Designing a minibinder against a Bacteroidota PglD N-terminal domain-containing protein

An exposed strand edge poses a mixed chemical problem: its backbone offers hydrogen bonds, but a partner must also accommodate the charged and hydrophobic side chains around it. The target here, a PglD N-terminal domain-containing protein from Bacteroidota, presented such an edge, with acidic residues along it and loops on either side.

Target sequence: MEGKKKYLLLGSGGHARVLADLAGKLNATIEHVFADDRAYEVAFEPDLPLIIAIGNNIIRKRIVESIKHEMPVLIHPSAQIAADVELGEGTVILANAVIQAGARIGKHCLINANVVIDHEVQVGDFVNIYPNVYIGGAASISNETTIEPGTIIPRMTTI

Starting minibinder, 81 residues: MRYDVFASADDLPESGTYLLTVRIRRADVANPGPRDRRSLGFIFATEEKRDRARAAVDEYADSDDAEVEELLELVRRIRYQ

Folding the sequences together gives this model.
């Protein structure tokens, strides 16, 4: 027996469209959309996980503080993730991302399309890594950092 | 402190990705928010290893701080066995 996974979604912008598409690629459905945090209802379908589709990481951090629903890790089917990687709650990994051995990624991060996180990188919480970023081995990325598209972070760099 | 410890599984078999999410929640809070819970995703190369780790979590379903850390180290080790 195989049932479709069901999610709730909070957000209404372009990022919400991206994460709804991801849910479809995971053969899941979006049962309800809260347009923003003002619409959020803690008692609505409390057993369903909630996707936080808020692109700005500082705003996402603020909103998450009031969320009682489970917030899932979401991984695009095309992502390639080494077996000993660890991911925090609410982290989303988008298409064609590569995460190499030993990497650790915190809570509520956005690892956007075609990002490469090399071996043993440590990424904090609420980090946005925009498309086509390369992060060299053993680098450390502080909480709440935003890394702009196409950036190359050298190995062993702390930011 | 006492915690309820749970696990849930998700599969992306076409990419060889088997996810186990270990969820750790304070046992004395009825509807824990982010400050009262911890959740970690662990990636396994095979369903068998992921399922062994899931079984290990069941043995730690009611745990204190030290037992939670013991479980997390065990889950990490299973990835290499």

All structures and changes in binding described here came from computation, not experiment.

In the starting model, binder strand 3 paired with the target's edge, G41 bonding to target L87 and I43 to target V85. Binder arginines formed salt bridges with target E70, E86 and E89. Each mutant was made from, and compared with, the best design so far, called the working design. Mutations always refer to the binder.

Mutant 1. R76K changed a helix 2 arginine that formed a salt bridge with target E86 while lying near the positive target R104. Predicted affinity fell. The lysine hardly reached E86, and binder I43 lost its packing against target V85 and L87. Charge alone seemed insufficient, perhaps because lysine lacks arginine's reach and broad hydrogen-bonding group.

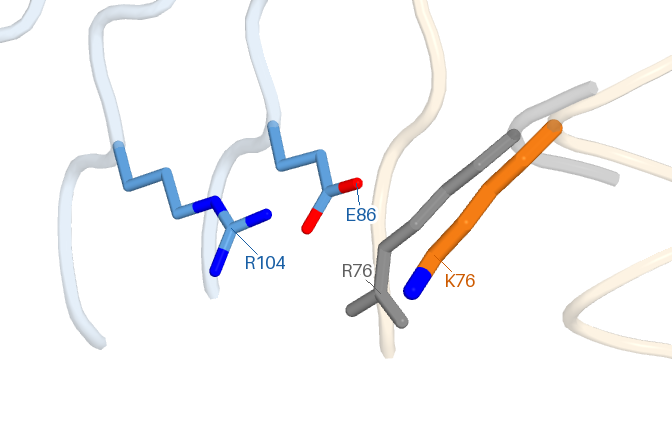
R76K beside target E86 and R104, with the old side chain gray, the new one orange and target residues blue. Throughout, dashed lines are the polar contacts of just the one model drawn; only those that persist from model to model count as bonds in the text.

Mutant 2. G41T added a side chain in strand 3, where glycine made a backbone hydrogen bond with target L87. The calculation favored it, and it joined the working design. The bond persisted, although binder L12, L19 and I43 lost contact with target P77, V73 and L87, respectively. The contacts did not explain the gain; threonine's preference for strands may have steadied the pairing.

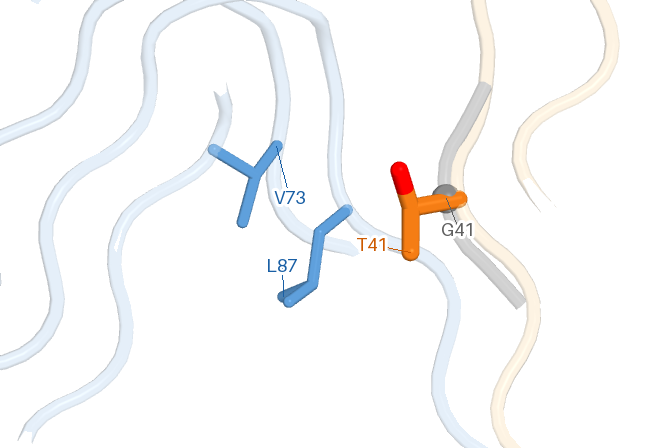
G41T with target V73 and L87.

Mutant 3. F6L, N31H and L40E came together. F6 had no lasting target contact, N31 made a backbone hydrogen bond to target K68, and L40 grazed target E86, L87 and G88. The mutant ranked worse. L6 remained uninvolved, H31 lost the bond, and E40 put a negative charge near E86. Either the missing bond or repulsion could have been responsible.

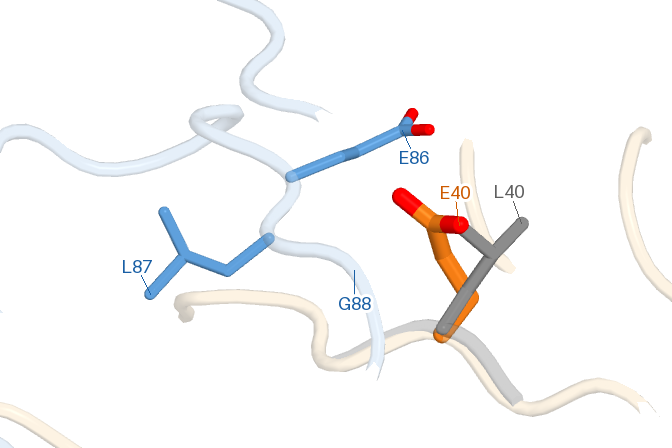
L40E with target E86, L87 and G88.

Mutant 4. P34A, F42Y and R76L altered a loop proline resting on target V64, E65 and I67, a phenylalanine lying against target E86, and an arginine paired with that same glutamate. Predicted affinity fell sharply. Y42 preserved its contact, but A34 let go of the target and L76 could form no salt bridge. Those two losses plausibly added up.

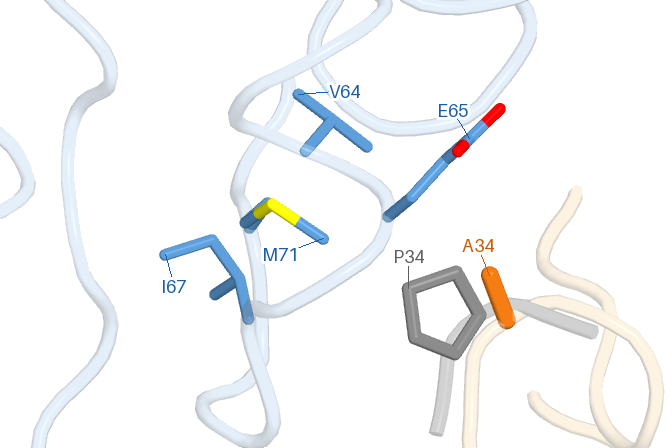
P34A with target V64, E65, I67 and M71.

Mutant 5. L12K, R76N and R79E replaced a leucine touching target I75 and both arginines paired with target E86. The combination was predicted to diminish binding. K12 bonded to the I75 backbone, N76 hydrogen-bonded to target E86 and R104, and E79 touched target A83. These contacts apparently could not make up for removing positive charge beside an acidic strand.

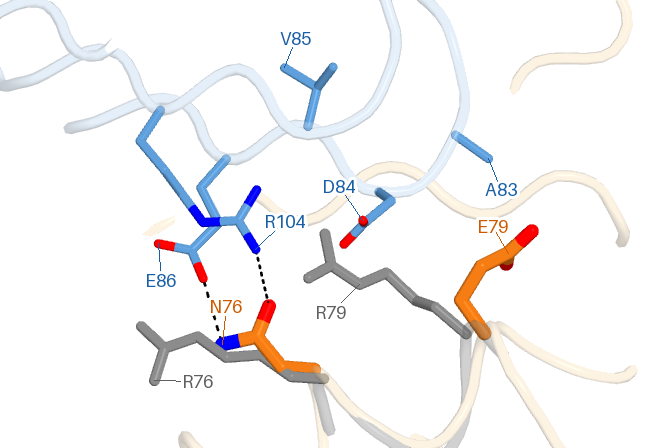
R79E and R76N with target A83, D84, V85, E86 and R104.

Mutant 6. F6G removed a strand 1 aromatic ring that had no persistent contact with the target. Predicted affinity was essentially unchanged, and the mutation was not kept. Glycine made no lasting contact either, suggesting that this position contributed little to the interface.

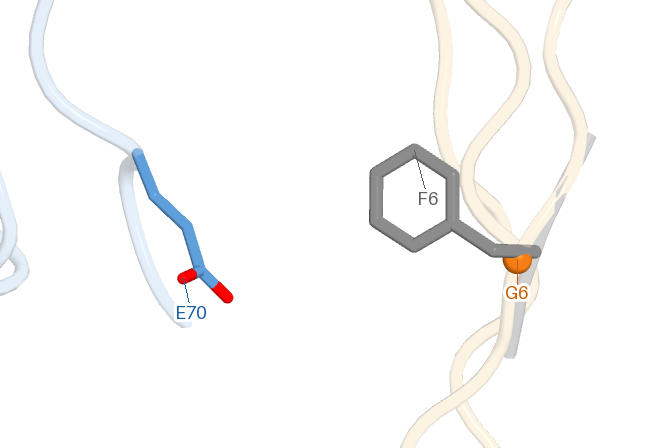
F6G with target E70.

Mutant 7. D10R, R23Y and P34R changed an aspartate that brushed target K5, an arginine paired with target E70, and the proline on target V64, E65 and I67. This was expected to be a weaker binder. R10 bonded to the target V73 backbone, while Y23 met E70 without a salt bridge. R34 paired with target E89, but binder R37 lost its own bridge there and N31 its bond to target K68. The new interactions may simply have displaced better ones.

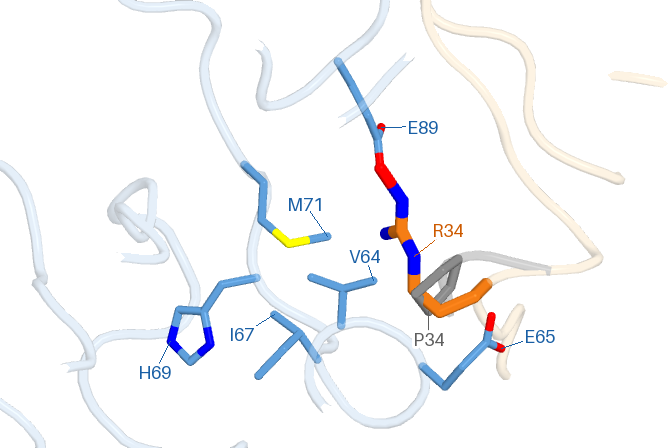
P34R with target V64, E65, I67, H69, M71 and E89.

Mutant 8. R76G removed the helix 2 side chain that lay against target E86 and paired with its charge. The calculation disfavored it. Glycine held no contact with the target. As with lysine, the lost salt bridge was a likely cause, and glycine may also have loosened the helix.

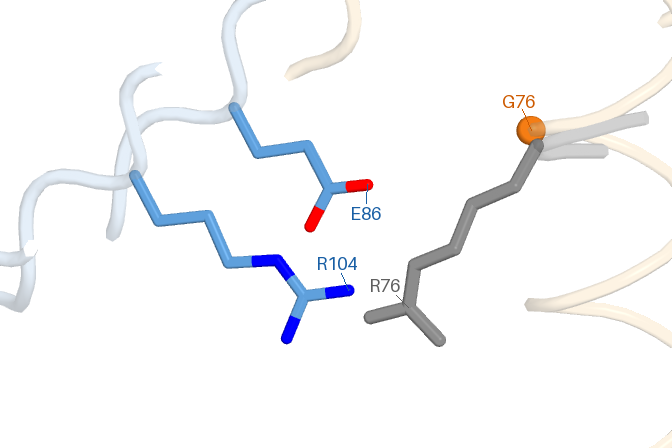
R76G with target E86 and R104.

Mutant 9. I43A shortened a strand 3 residue that nestled against target I81, A82, A83 and V85 and bonded to the V85 backbone. Predicted affinity rose, and the mutation was carried forward. A43 retained its V85 contacts and added a backbone bond with target D84, although binder Y80 lost its bond to that residue. Binder L12 now reached target I81, while E14 and S15 bonded to target Q80 and A79, respectively. Less bulk probably let the binder settle closer to this loop.

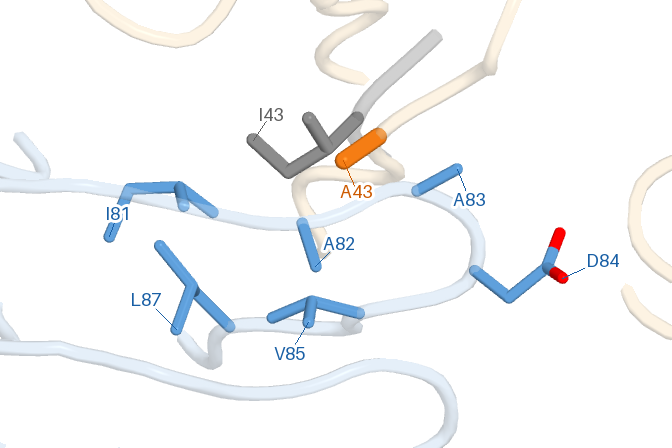
I43A with target I81, A82, A83, D84, V85 and L87.

Mutant 10. A43Y put a large ring where alanine touched target V85 and bonded to the D84 and V85 backbone. It ranked far worse. Tyrosine reached target I75, I81, A83 and L87, but the D84 bond disappeared, along with the newly gained contacts of binder L12, E14 and S15. The ring seemed to prop the surfaces apart despite its own packing.

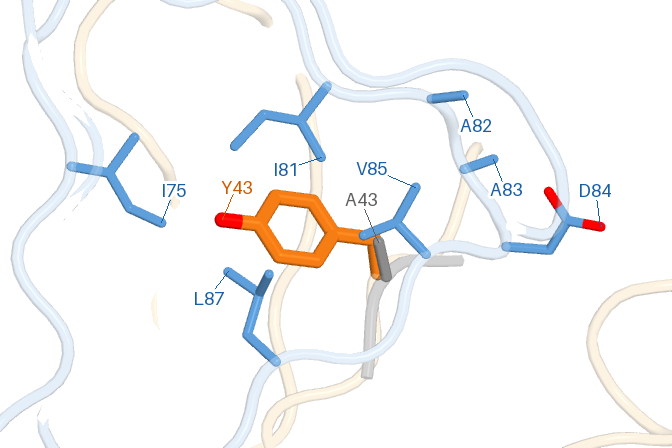
A43Y with target I75, I81, A83, D84, V85 and L87.

Mutant 11. S15T added a methyl group to a loop serine that bonded to the backbone of target A79 and I81 and touched Q80 and I81. The mutation was predicted to diminish binding. T15 kept only the Q80 contact, and binder E14 lost its bond to Q80. A branched side chain probably could not place its hydroxyl as serine had.

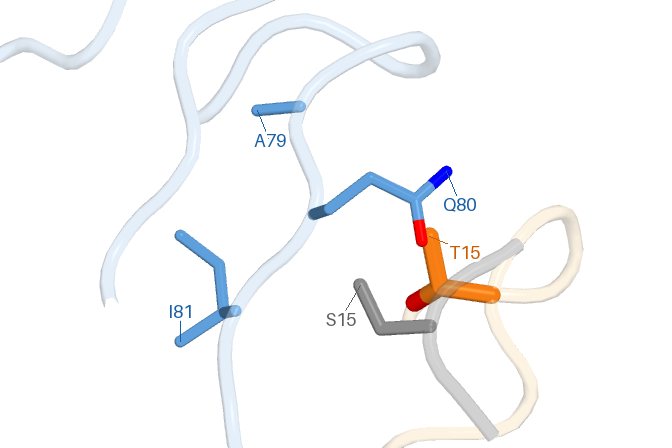
S15T with target A79, Q80 and I81.

Mutant 12. N31G, T41D and A43G changed residues that made backbone hydrogen bonds: N31 to target K68, T41 to L87, and A43 to D84 and V85. The calculation strongly disfavored the set. The binder could not be placed reliably, so no new contacts could be read. Aspartate and glycine are poor strand formers and may have undermined the pairing.

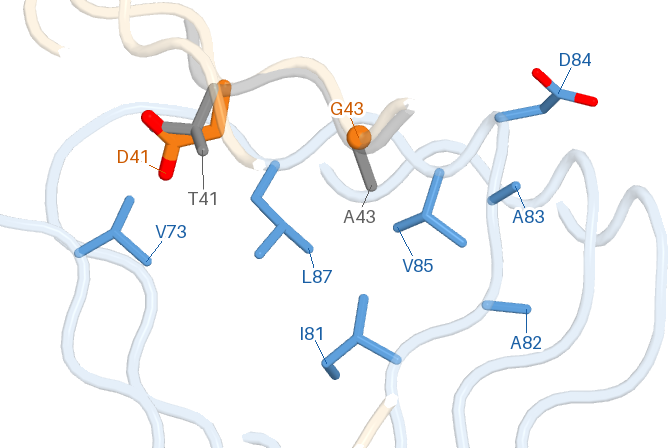
T41D and A43G, laid onto the earlier design's pose, with target V73, I81, D84, V85 and L87.

Mutant 13. L12E, E14D and R79A were combined. L12 touched target I75 and I81, E14 made a backbone bond to target Q80, and R79 engaged target D84 and E86. The ranking stayed about level, and the working design was retained. E12 had no stable contact, D14 only skimmed target P77, and A79 scarcely met D84. The contacts did not explain why these losses were tolerated.

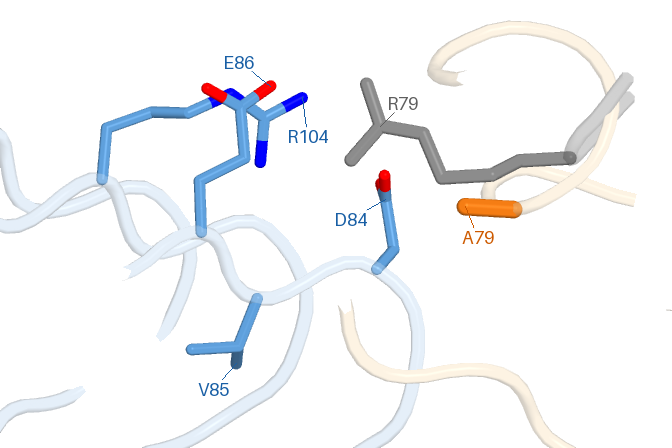
R79A with target D84, V85, E86 and R104.

Mutant 14. E14L, R37H and S39R affected a loop and strand 3. E14 bonded to target Q80, R37 to the backbone of target K68 and H69, and S39 to that of target E89. Predicted affinity fell. L14 rested on target S78 and Q80, H37 bonded to E89, and R39 added a salt bridge with target E70. Losing the bonds to Q80, K68 and H69 may have outweighed these gains.

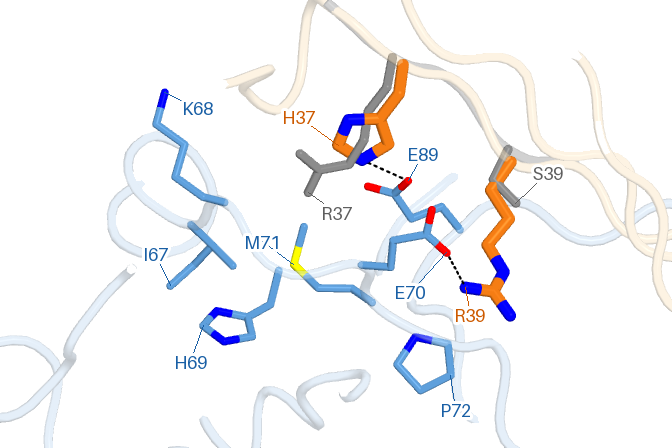
S39R and R37H with target K68, H69, E70 and E89.

Mutant 15. L12I, T41I and A43G altered the leucine on target I75 and I81 and two strand residues paired with target D84, V85 and L87. This was expected to be a much weaker binder, and no trustworthy arrangement of the complex emerged. Mutant 12 shared A43G, making glycine's flexibility a suspect, but both mutants also replaced T41, so the cause remained unresolved.

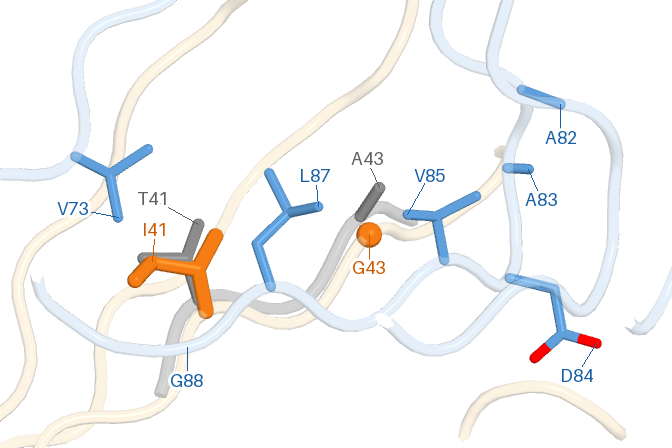
T41I and A43G with target V73, A83, D84, V85 and L87.

Mutant 16. S15F, R37K and L40K replaced the serine bonded to target A79 and I81, the arginine bonded to target K68 and H69, and a leucine grazing target L87 and G88. The mutant ranked far worse. F15 lay across target S78, A79 and Q80 without hydrogen bonds. K37 kept the K68 bond and paired with target E70, K40 touched target E86, and binder S39 lost its backbone bond with target E89. The lost backbone bonds were plausibly worth more than the added contacts.

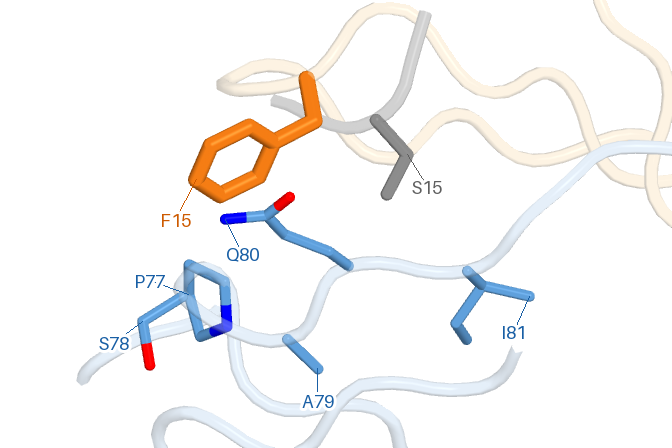
S15F with target P77, S78, A79, Q80 and I81.

Mutant 17. L12N, N31K and R37Y changed the leucine against target I75 and I81 and two residues holding the target loop at K68 and H69. Predicted affinity fell steeply. N12 only brushed target H76 and P77, K31 and Y37 found no steady partners, and binder E14 and S15 lost their hydrogen bonds. The binder appeared to have loosened its hold at both ends of the site.

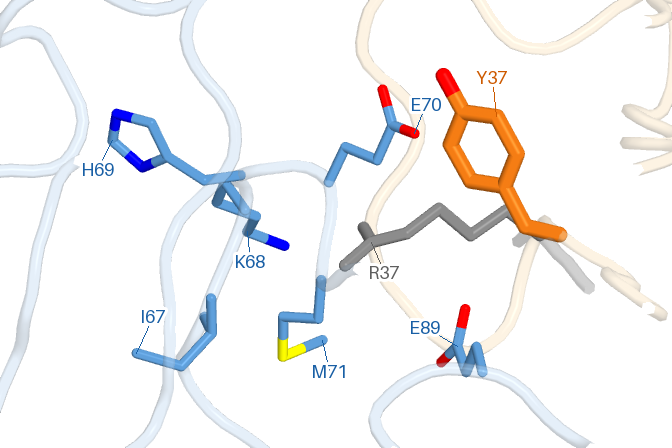
R37Y with target I67, K68, H69, E70, M71 and E89.

Mutant 18. A43E introduced an acid where alanine touched target V85 and paired with the D84 and V85 backbone. It was strongly disfavored by the calculation. Glutamate touched target I81 but lost both backbone bonds, and binder L12, E14 and S15 lost loop contacts. As with tyrosine, bulk was the likely problem, perhaps compounded by placing a charge among hydrophobic residues.

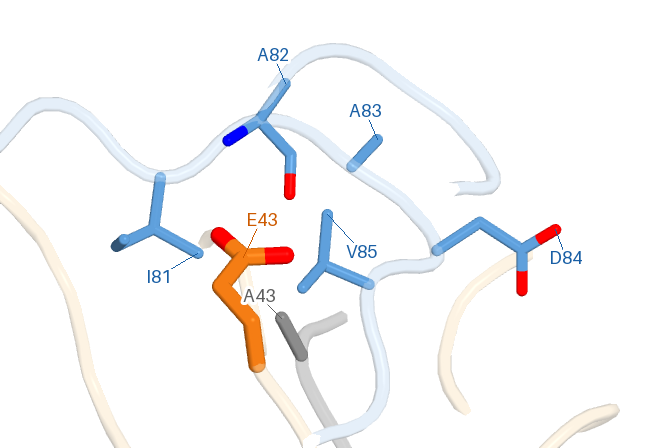
A43E with target I81, A82, A83, D84 and V85.

Mutant 19. D4T, E14A and S63A changed two strand residues without lasting target contacts and the loop glutamate whose backbone bonded to target Q80. The set was predicted to boost binding and became the working design. A14 kept the bond, while T4 and A63 stayed out of contact. Binder N31 gained packing on target K68, and A43 lost its packing on target V85. Removing two negative charges may have suited this acidic site, but no mutation was tested alone and the contacts offered no clear explanation.

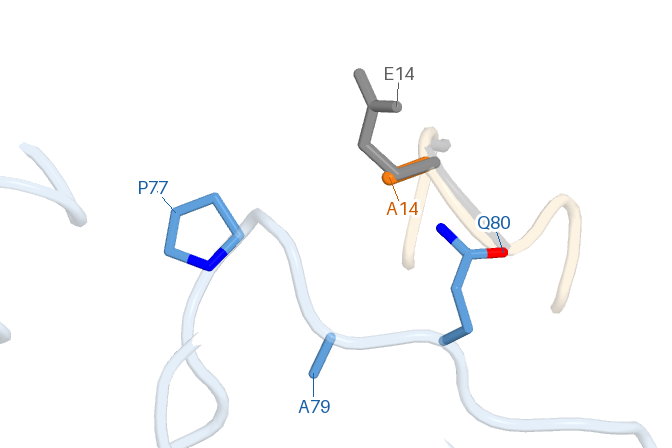
E14A with target P77, A79 and Q80.

The best design overall was mutant 19, carrying D4T, E14A, G41T, I43A and S63A. It ranked far better than the starting design, and its interface was predicted with confidence.

Final sequence: MRYTVFASADDLPASGTYLLTVRIRRADVANPGPRDRRSLTFAFATEEKRDRARAAVDEYADADDAEVEELLELVRRIRYQ

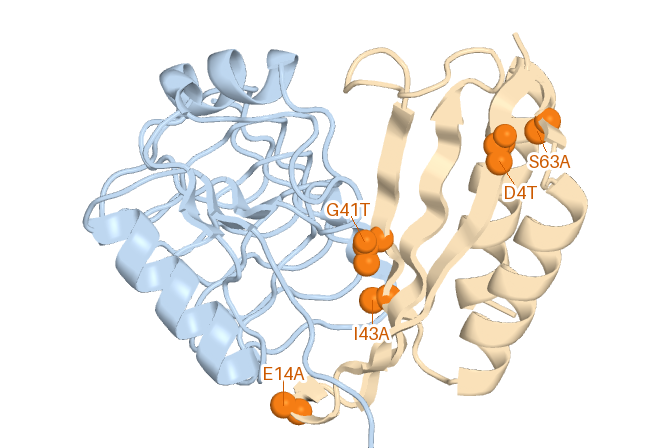
The whole final complex, with the target pale blue, the binder pale orange and side chains that differ from the start as orange spheres.

The predictions favored a binder that paired closely with the target's backbone, through binder positions 39, 41 and 43 along target D84 to E89. Strand-forming threonine was preferred to glycine at 41. At 43, alanine outranked isoleucine and far outranked tyrosine and glutamate, probably because it left room for binder residues 12 to 17 to meet the target loop. There, small, hydrogen-bonding serine was preferred at 15, while alanine sufficed for the backbone bond at 14.

Around that core, the calculations favored arginine at binder position 76, facing target E86. The best design also kept R23 and R25 against target E70, and N31, P34 and R37 along the target stretch from E65 to H69, although none of these was tested alone. Binder L12 and R79 appeared more replaceable. The predictions argued against bulk at 43, larger side chains at 15 and shorter ones at 76, and, less certainly, against glycine at 43 or added acids near target E86. New side-chain contacts were generally disfavored when they came at the expense of hydrogen bonds to the target's backbone.